# A helical, charge-lined site on a Peptidase M23 protein: computed effects of mutations in a 63-residue minibinder

The most distinctive residue of this site was a tryptophan, the only one in the target sequence. It sat on a helix among lysines, aspartates and a valine, so a binder here had to satisfy a bulky aromatic ring and dense charge at once. A second helical stretch added leucines and alanines interspersed with more charged residues. The target was a Peptidase M23 protein from Bacteroidota.

Both the structures of the complexes and the verdicts on binding were computed; nothing was measured.

Target sequence: MKNTYTKLLALSVFSATAFIACDSPAKKVEHATENLSEAKAELSQAQKDSVLDYETFKNESELRIAKNEEFIMAYKERMKKTKKELKEADQKMVDELEQKNINMRKKIEEFRTDGKDKWVDFKIEFNHDMDELGSAIKDLTVKNTH

Starting minibinder: SSEEVDRRIRELIQEAARLIEQGDYDEAKKILKKVVREAQEPFLRISALELLLKVAEEEAAAQ

The tryptophan is W119, flanked by K116, D117, V120, D121, K123 and I124. The second stretch runs from P25 to D53, with L36, A39 and L43 among its greasy residues. In the starting complex, helix 1 of the binder faced the region around D121 and I124, while the loop at E41 and the long helix 3 covered the rest. Each variant below was compared with the incumbent, the best design up to that point, beginning with the starting minibinder.

## Helix 1, beside V120 and I124

The first variant carried E3W. E3, near the start of the binder's helix 1, lay against the target's I124. The mutation was predicted to leave binding about the same, and the incumbent stayed. W3 still met I124 and nothing more, so the larger aromatic side chain probably gained too little new contact to matter.

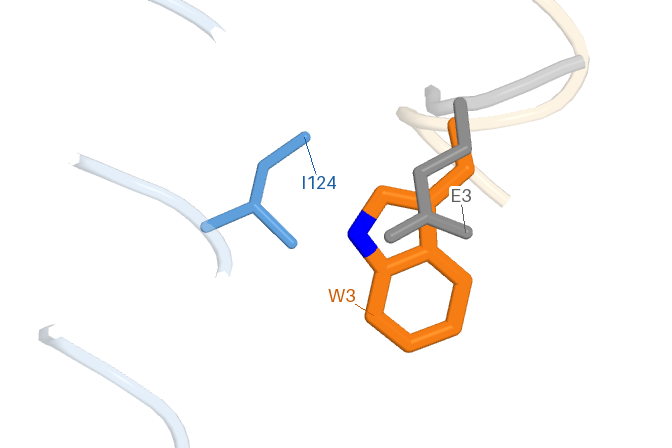
Close-up of E3W beside target residue I124, with the old side chain in gray, the new one in orange and the target in blue. These views use one predicted model apiece and draw its polar contacts as dashes; the text follows the consensus of the predictions, so the two can differ.

D6E came next. One turn further along helix 1, D6 made only slight contact with the target's V120. Predicted affinity was essentially unchanged, and the mutation was not carried forward. E6 grazed both V120 and I124. It kept the same negative charge on a slightly longer side chain, which likely explains the small effect.

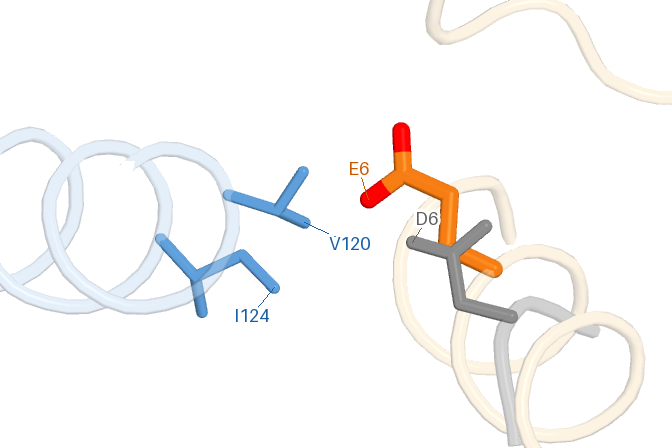
Close-up of D6E near target residues V120 and I124.

## The loop and the start of helix 3, around K123 and W119

The next variant was E41W. In the loop before helix 3, E41 formed a salt bridge with the target's K123 and touched V120, although it also sat near the like-charged D53. The mutation was expected to hurt binding badly, and the incumbent was kept. The model no longer placed the complex with confidence, so no new contacts could be read. A neutral tryptophan cannot replace the charge pairing with K123, which may be the main loss.

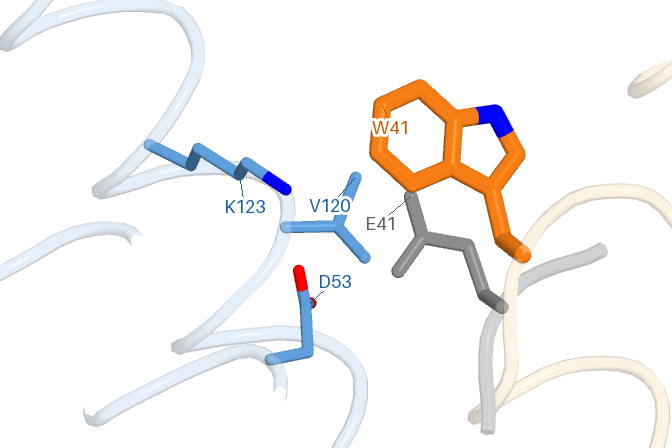
Close-up of E41W with target residues D53, V120 and K123.

E41L tested the same position, with the same salt bridge to K123 at stake, using a smaller greasy residue. This variant also ranked far worse than the incumbent and was dropped. Again the predicted placement was too uncertain to interpret. Leucine, like tryptophan, carries no charge to offer K123, so the same inference holds for both.

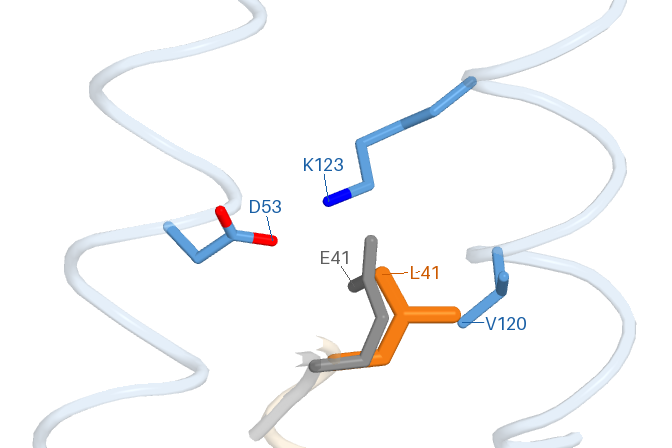
Close-up of E41L, laid onto the earlier design's pose, with target residues D53, V120 and K123.

F43Q followed. Near the start of helix 3, F43 rested against the target's S50, K116 and W119. The mutation was predicted to boost binding, and F43Q became part of the incumbent. Q43 formed a hydrogen bond with S50 while keeping contact with K116 and W119. A polar side chain probably suited this partly polar patch better than a purely greasy ring did.

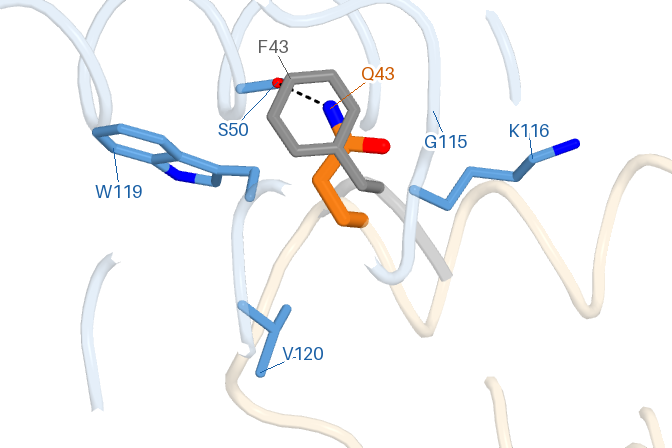
Close-up of F43Q with target residues S50, G115, K116, W119 and V120.

## The middle of helix 3, and the arginine of helix 1

D6N + L49Y changed two helices at once. D6 still only brushed V120, while L49, in the middle of helix 3, lay against the target's E42 and L43. The pair ranked level with the incumbent, which was retained. N6 lightly touched V120 and I124, and Y49 reached A46 as well as E42 and L43. Elsewhere, the binder's E57 gained contact with L36 while I46 lost L43. These mixed changes may have offset one another, and the two mutations cannot be separated.

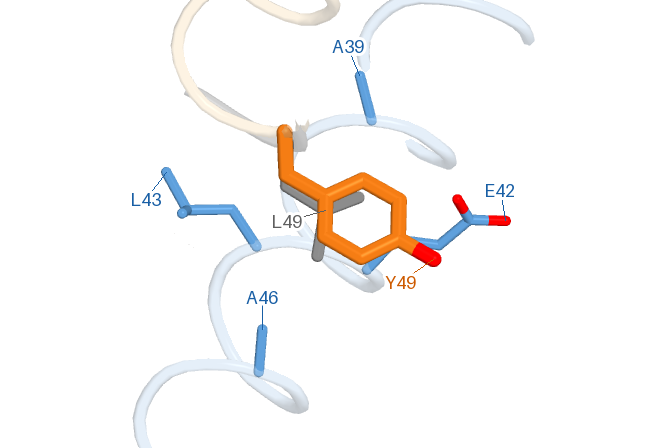
Close-up of L49Y, from the variant that also carried D6N, with target residues A39, E42, L43 and A46.

I46K altered a residue one turn before L49. I46 nestled against the target's L43, A46 and Q47. The predicted affinity was lower, so the isoleucine stayed. K46 kept only the contact with Q47. A charged lysine is a poor match for the greasy L43 and A46, which plausibly accounts for the drop.

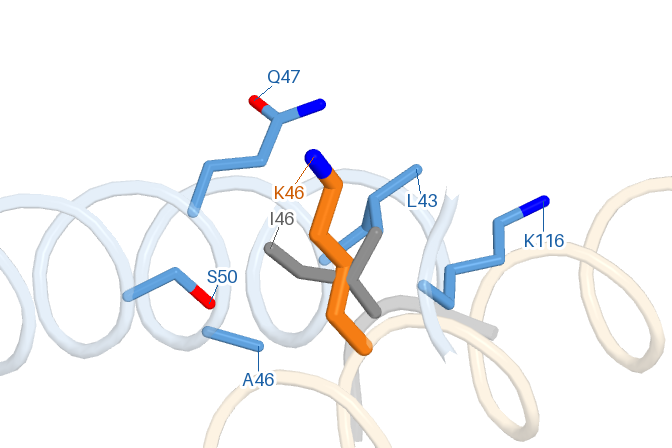
Close-up of I46K with target residues L43, A46, Q47, S50 and K116.

R10W returned to helix 1. R10 formed a salt bridge with the target's D121 and touched V120. The mutation was predicted to diminish binding, and the incumbent kept its arginine. W10 had only a faint contact with D117, although the binder's Q63 picked up V29 at the far end. Tryptophan has no positive charge to pair with D121, a likely cost.

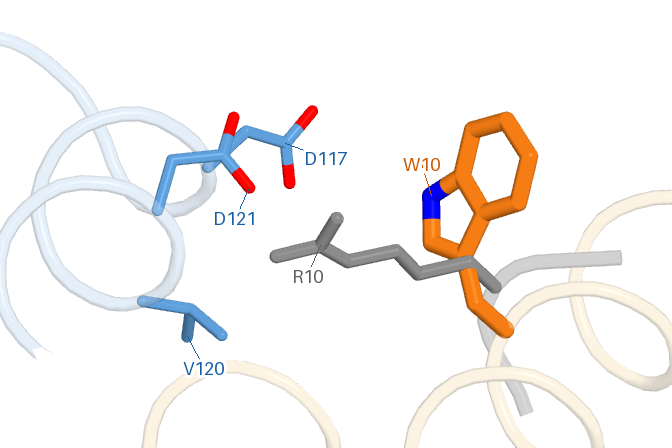
Close-up of R10W with target residues D117, V120 and D121.

## Along helix 3, from D49 to A32

The next variant carried A60K. Close to the end of helix 3, A60 had no steady contact with the target. The mutation was expected neither to help nor to hurt, and it was not adopted. K60 had no steady partner either, which fits the flat result.

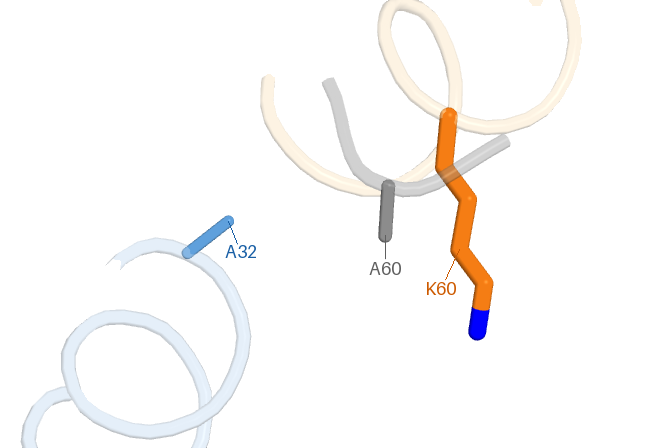
Close-up of A60K near target residue A32.

P42V + L49H paired the first residue of helix 3 with its middle. P42 sat against the target's D49, S50 and D53, and L49 against E42 and L43. Binding was predicted to be about equal to the incumbent's, so neither mutation was kept. V42 held all three of the proline's contacts, and H49 added A46. Q43 also gained V120, but E3 lost I124, and the salt bridges from R10 to D121 and from R45 to D49 disappeared. Gains and losses may have balanced, though the contacts do not settle it.

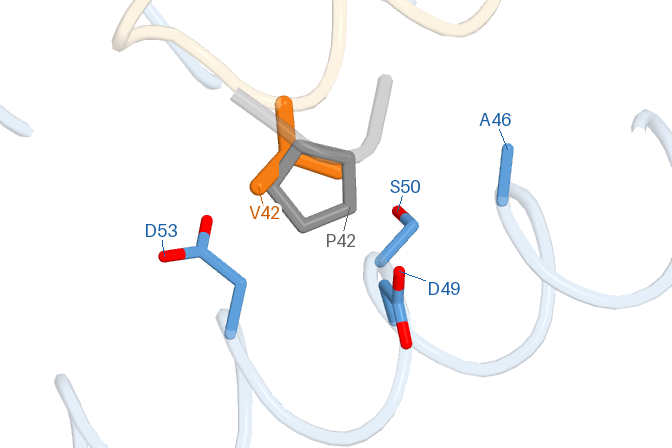
Close-up of P42V, from the variant that also carried L49H, with target residues A46, D49, S50 and D53.

K29R + E59F involved two binder residues, one on helix 2 and one late in helix 3, that had no steady contact with the target. The variant ranked about even with the incumbent, which remained in place. R29 still touched nothing, whereas F59 reached A32. Meanwhile E50 lost its contact with L43. One small greasy contact with an alanine was perhaps too little to shift the balance.

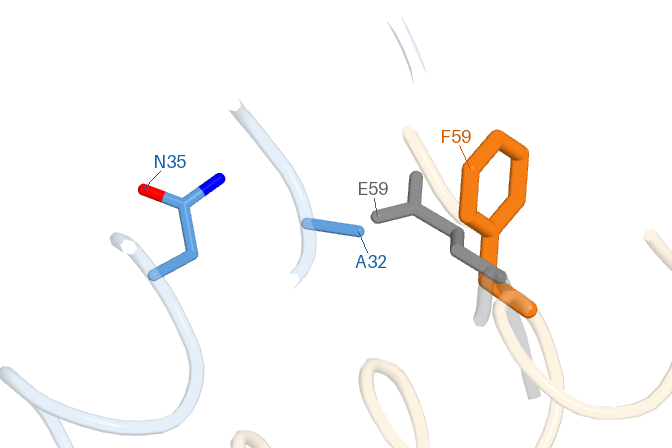
Close-up of E59F, from the variant that also carried K29R, with target residues A32 and N35.

L53I swapped one greasy residue for its isomer. In the incumbent's complex, L53 on helix 3 touched only the target's K40. The variant ranked better, and L53I joined F43Q in the incumbent. I53 met L36, A39, K40 and L43, and the neighboring E57 gained L36. The two side chains have the same atoms in a different shape, so the benefit probably came from a better fit to this mostly greasy patch.

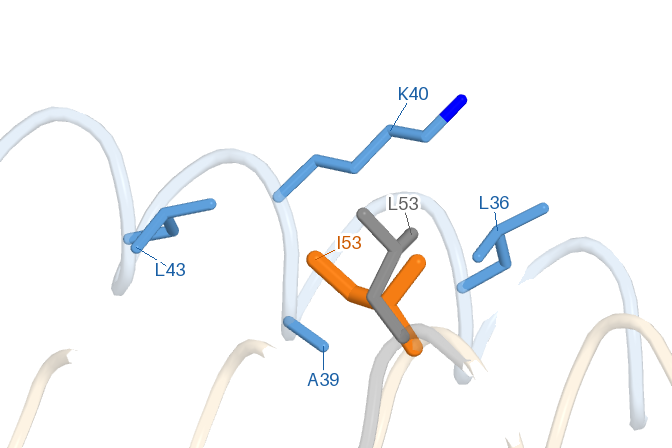
Close-up of L53I with target residues L36, A39, K40 and L43.

## Facing E42 and L43

L49S tried a small polar residue where L49 lay against the target's E42 and L43. Predicted affinity barely differed, and the leucine was retained. S49 still touched both residues. Around it, the binder's V36 gained contact with E42 and R45 formed a salt bridge with E42, while E57 lost L36. The new charge pairing may have compensated for the smaller side chain.

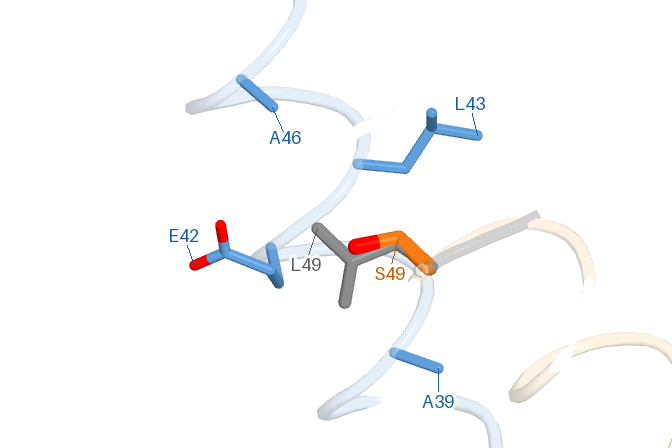
Close-up of L49S with target residues A39, E42, L43 and A46.

L49F placed a greasy aromatic ring at the same position, again starting from a leucine in contact with E42 and L43. This time the mutation was expected to hurt binding, and it was not carried forward. F49 touched the same two residues as before, so the contacts do not explain the decline.

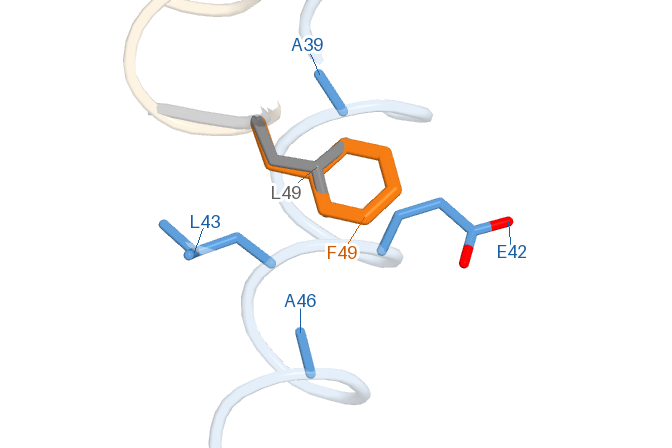
Close-up of L49F with target residues A39, E42, L43 and A46.

L49M + A56G combined a change at this position with one two turns later, where A56 rested against the target's L36. The pair ranked far worse than the incumbent, and both original residues stayed. The complex was no longer placed with confidence, leaving no reliable contacts to compare. Glycine tends to loosen helices, which might have contributed, but no variant separated the two mutations.

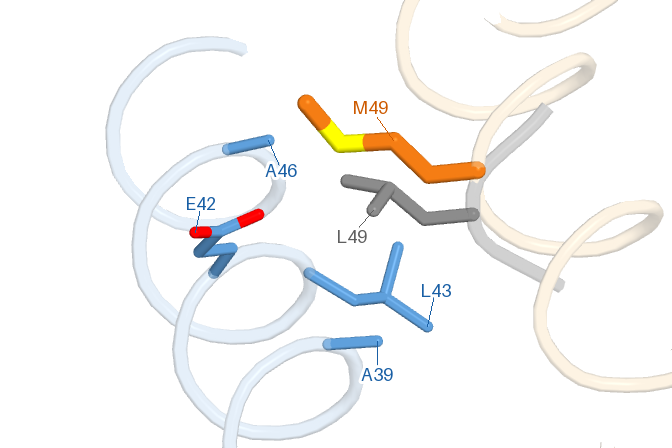
Close-up of L49M, from the variant that also carried A56G, with target residues A39, E42, L43 and A46.

## The two ends of helix 3, near V120 and A32

L44H + A60I changed both ends of helix 3. L44 made only a slight contact with the target's D117, and A60 had no steady partner. Together the mutations were predicted to boost binding, and both entered the incumbent. H44 lightly touched D117 and V120, while I60 settled against A32. R10 also gained D117, though D6 now sat near the like-charged D121. The greasy contact between I60 and A32 is a plausible contributor, but the share owed to each mutation is unknown.

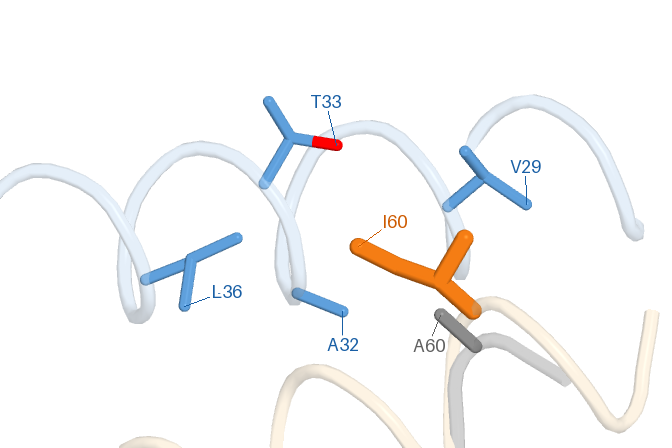
Close-up of A60I, from the variant that also carried L44H, with target residues V29, A32, T33 and L36.

## The final design

The last incumbent was the best design overall. It carried F43Q + L44H + L53I + A60I and was predicted to bind far better than the starting minibinder, in a complex the model placed with confidence.

Final minibinder: SSEEVDRRIRELIQEAARLIEQGDYDEAKKILKKVVREAQEPQHRISALELLIKVAEEEIAAQ

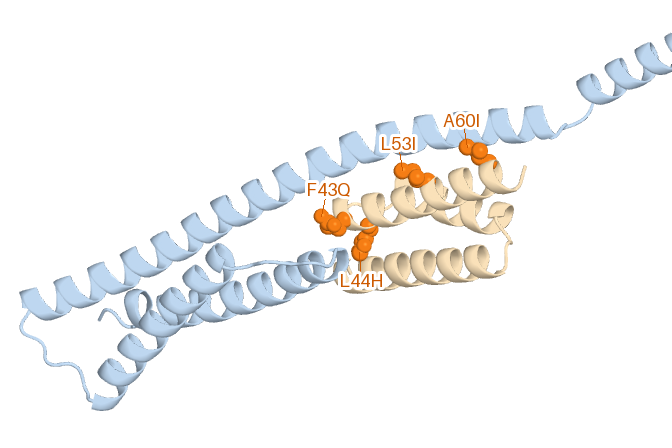
The whole final complex, with the target in pale blue, the binder in pale orange and the side chains that differ from the start shown as orange spheres.

## What this target wants from a binder

The predictions favor matching charge around the tryptophan-bearing helix. An acid at position 41 faced K123, and both greasy replacements there were predicted to be severely damaging. An arginine at position 10 faced D121, and tryptophan ranked worse there. That salt bridge may not be indispensable, since one double variant lost it and still ranked level.

At position 43, beside S50, K116 and W119, the predictions favor a polar glutamine over phenylalanine. Along L36, A39, L43 and A46, they favor greasy side chains of suitable shape: isoleucine at 46 rather than lysine, and isoleucine at 53 rather than leucine. Isoleucine at 60, near A32, is a reasonable choice, but its support came only alongside L44H, and lysine there changed nothing.

Position 49 calls for caution. Serine was tolerated alone, and tyrosine and histidine were tolerated within pairs, yet phenylalanine ranked worse for no visible reason. The severe loss with methionine cannot be separated from A56G. Positions 3 and 6 offered little leverage in the changes tried. In short, the predictions advise against removing the charge at 41 or 10, and against placing a charge at 46, where the target is greasy.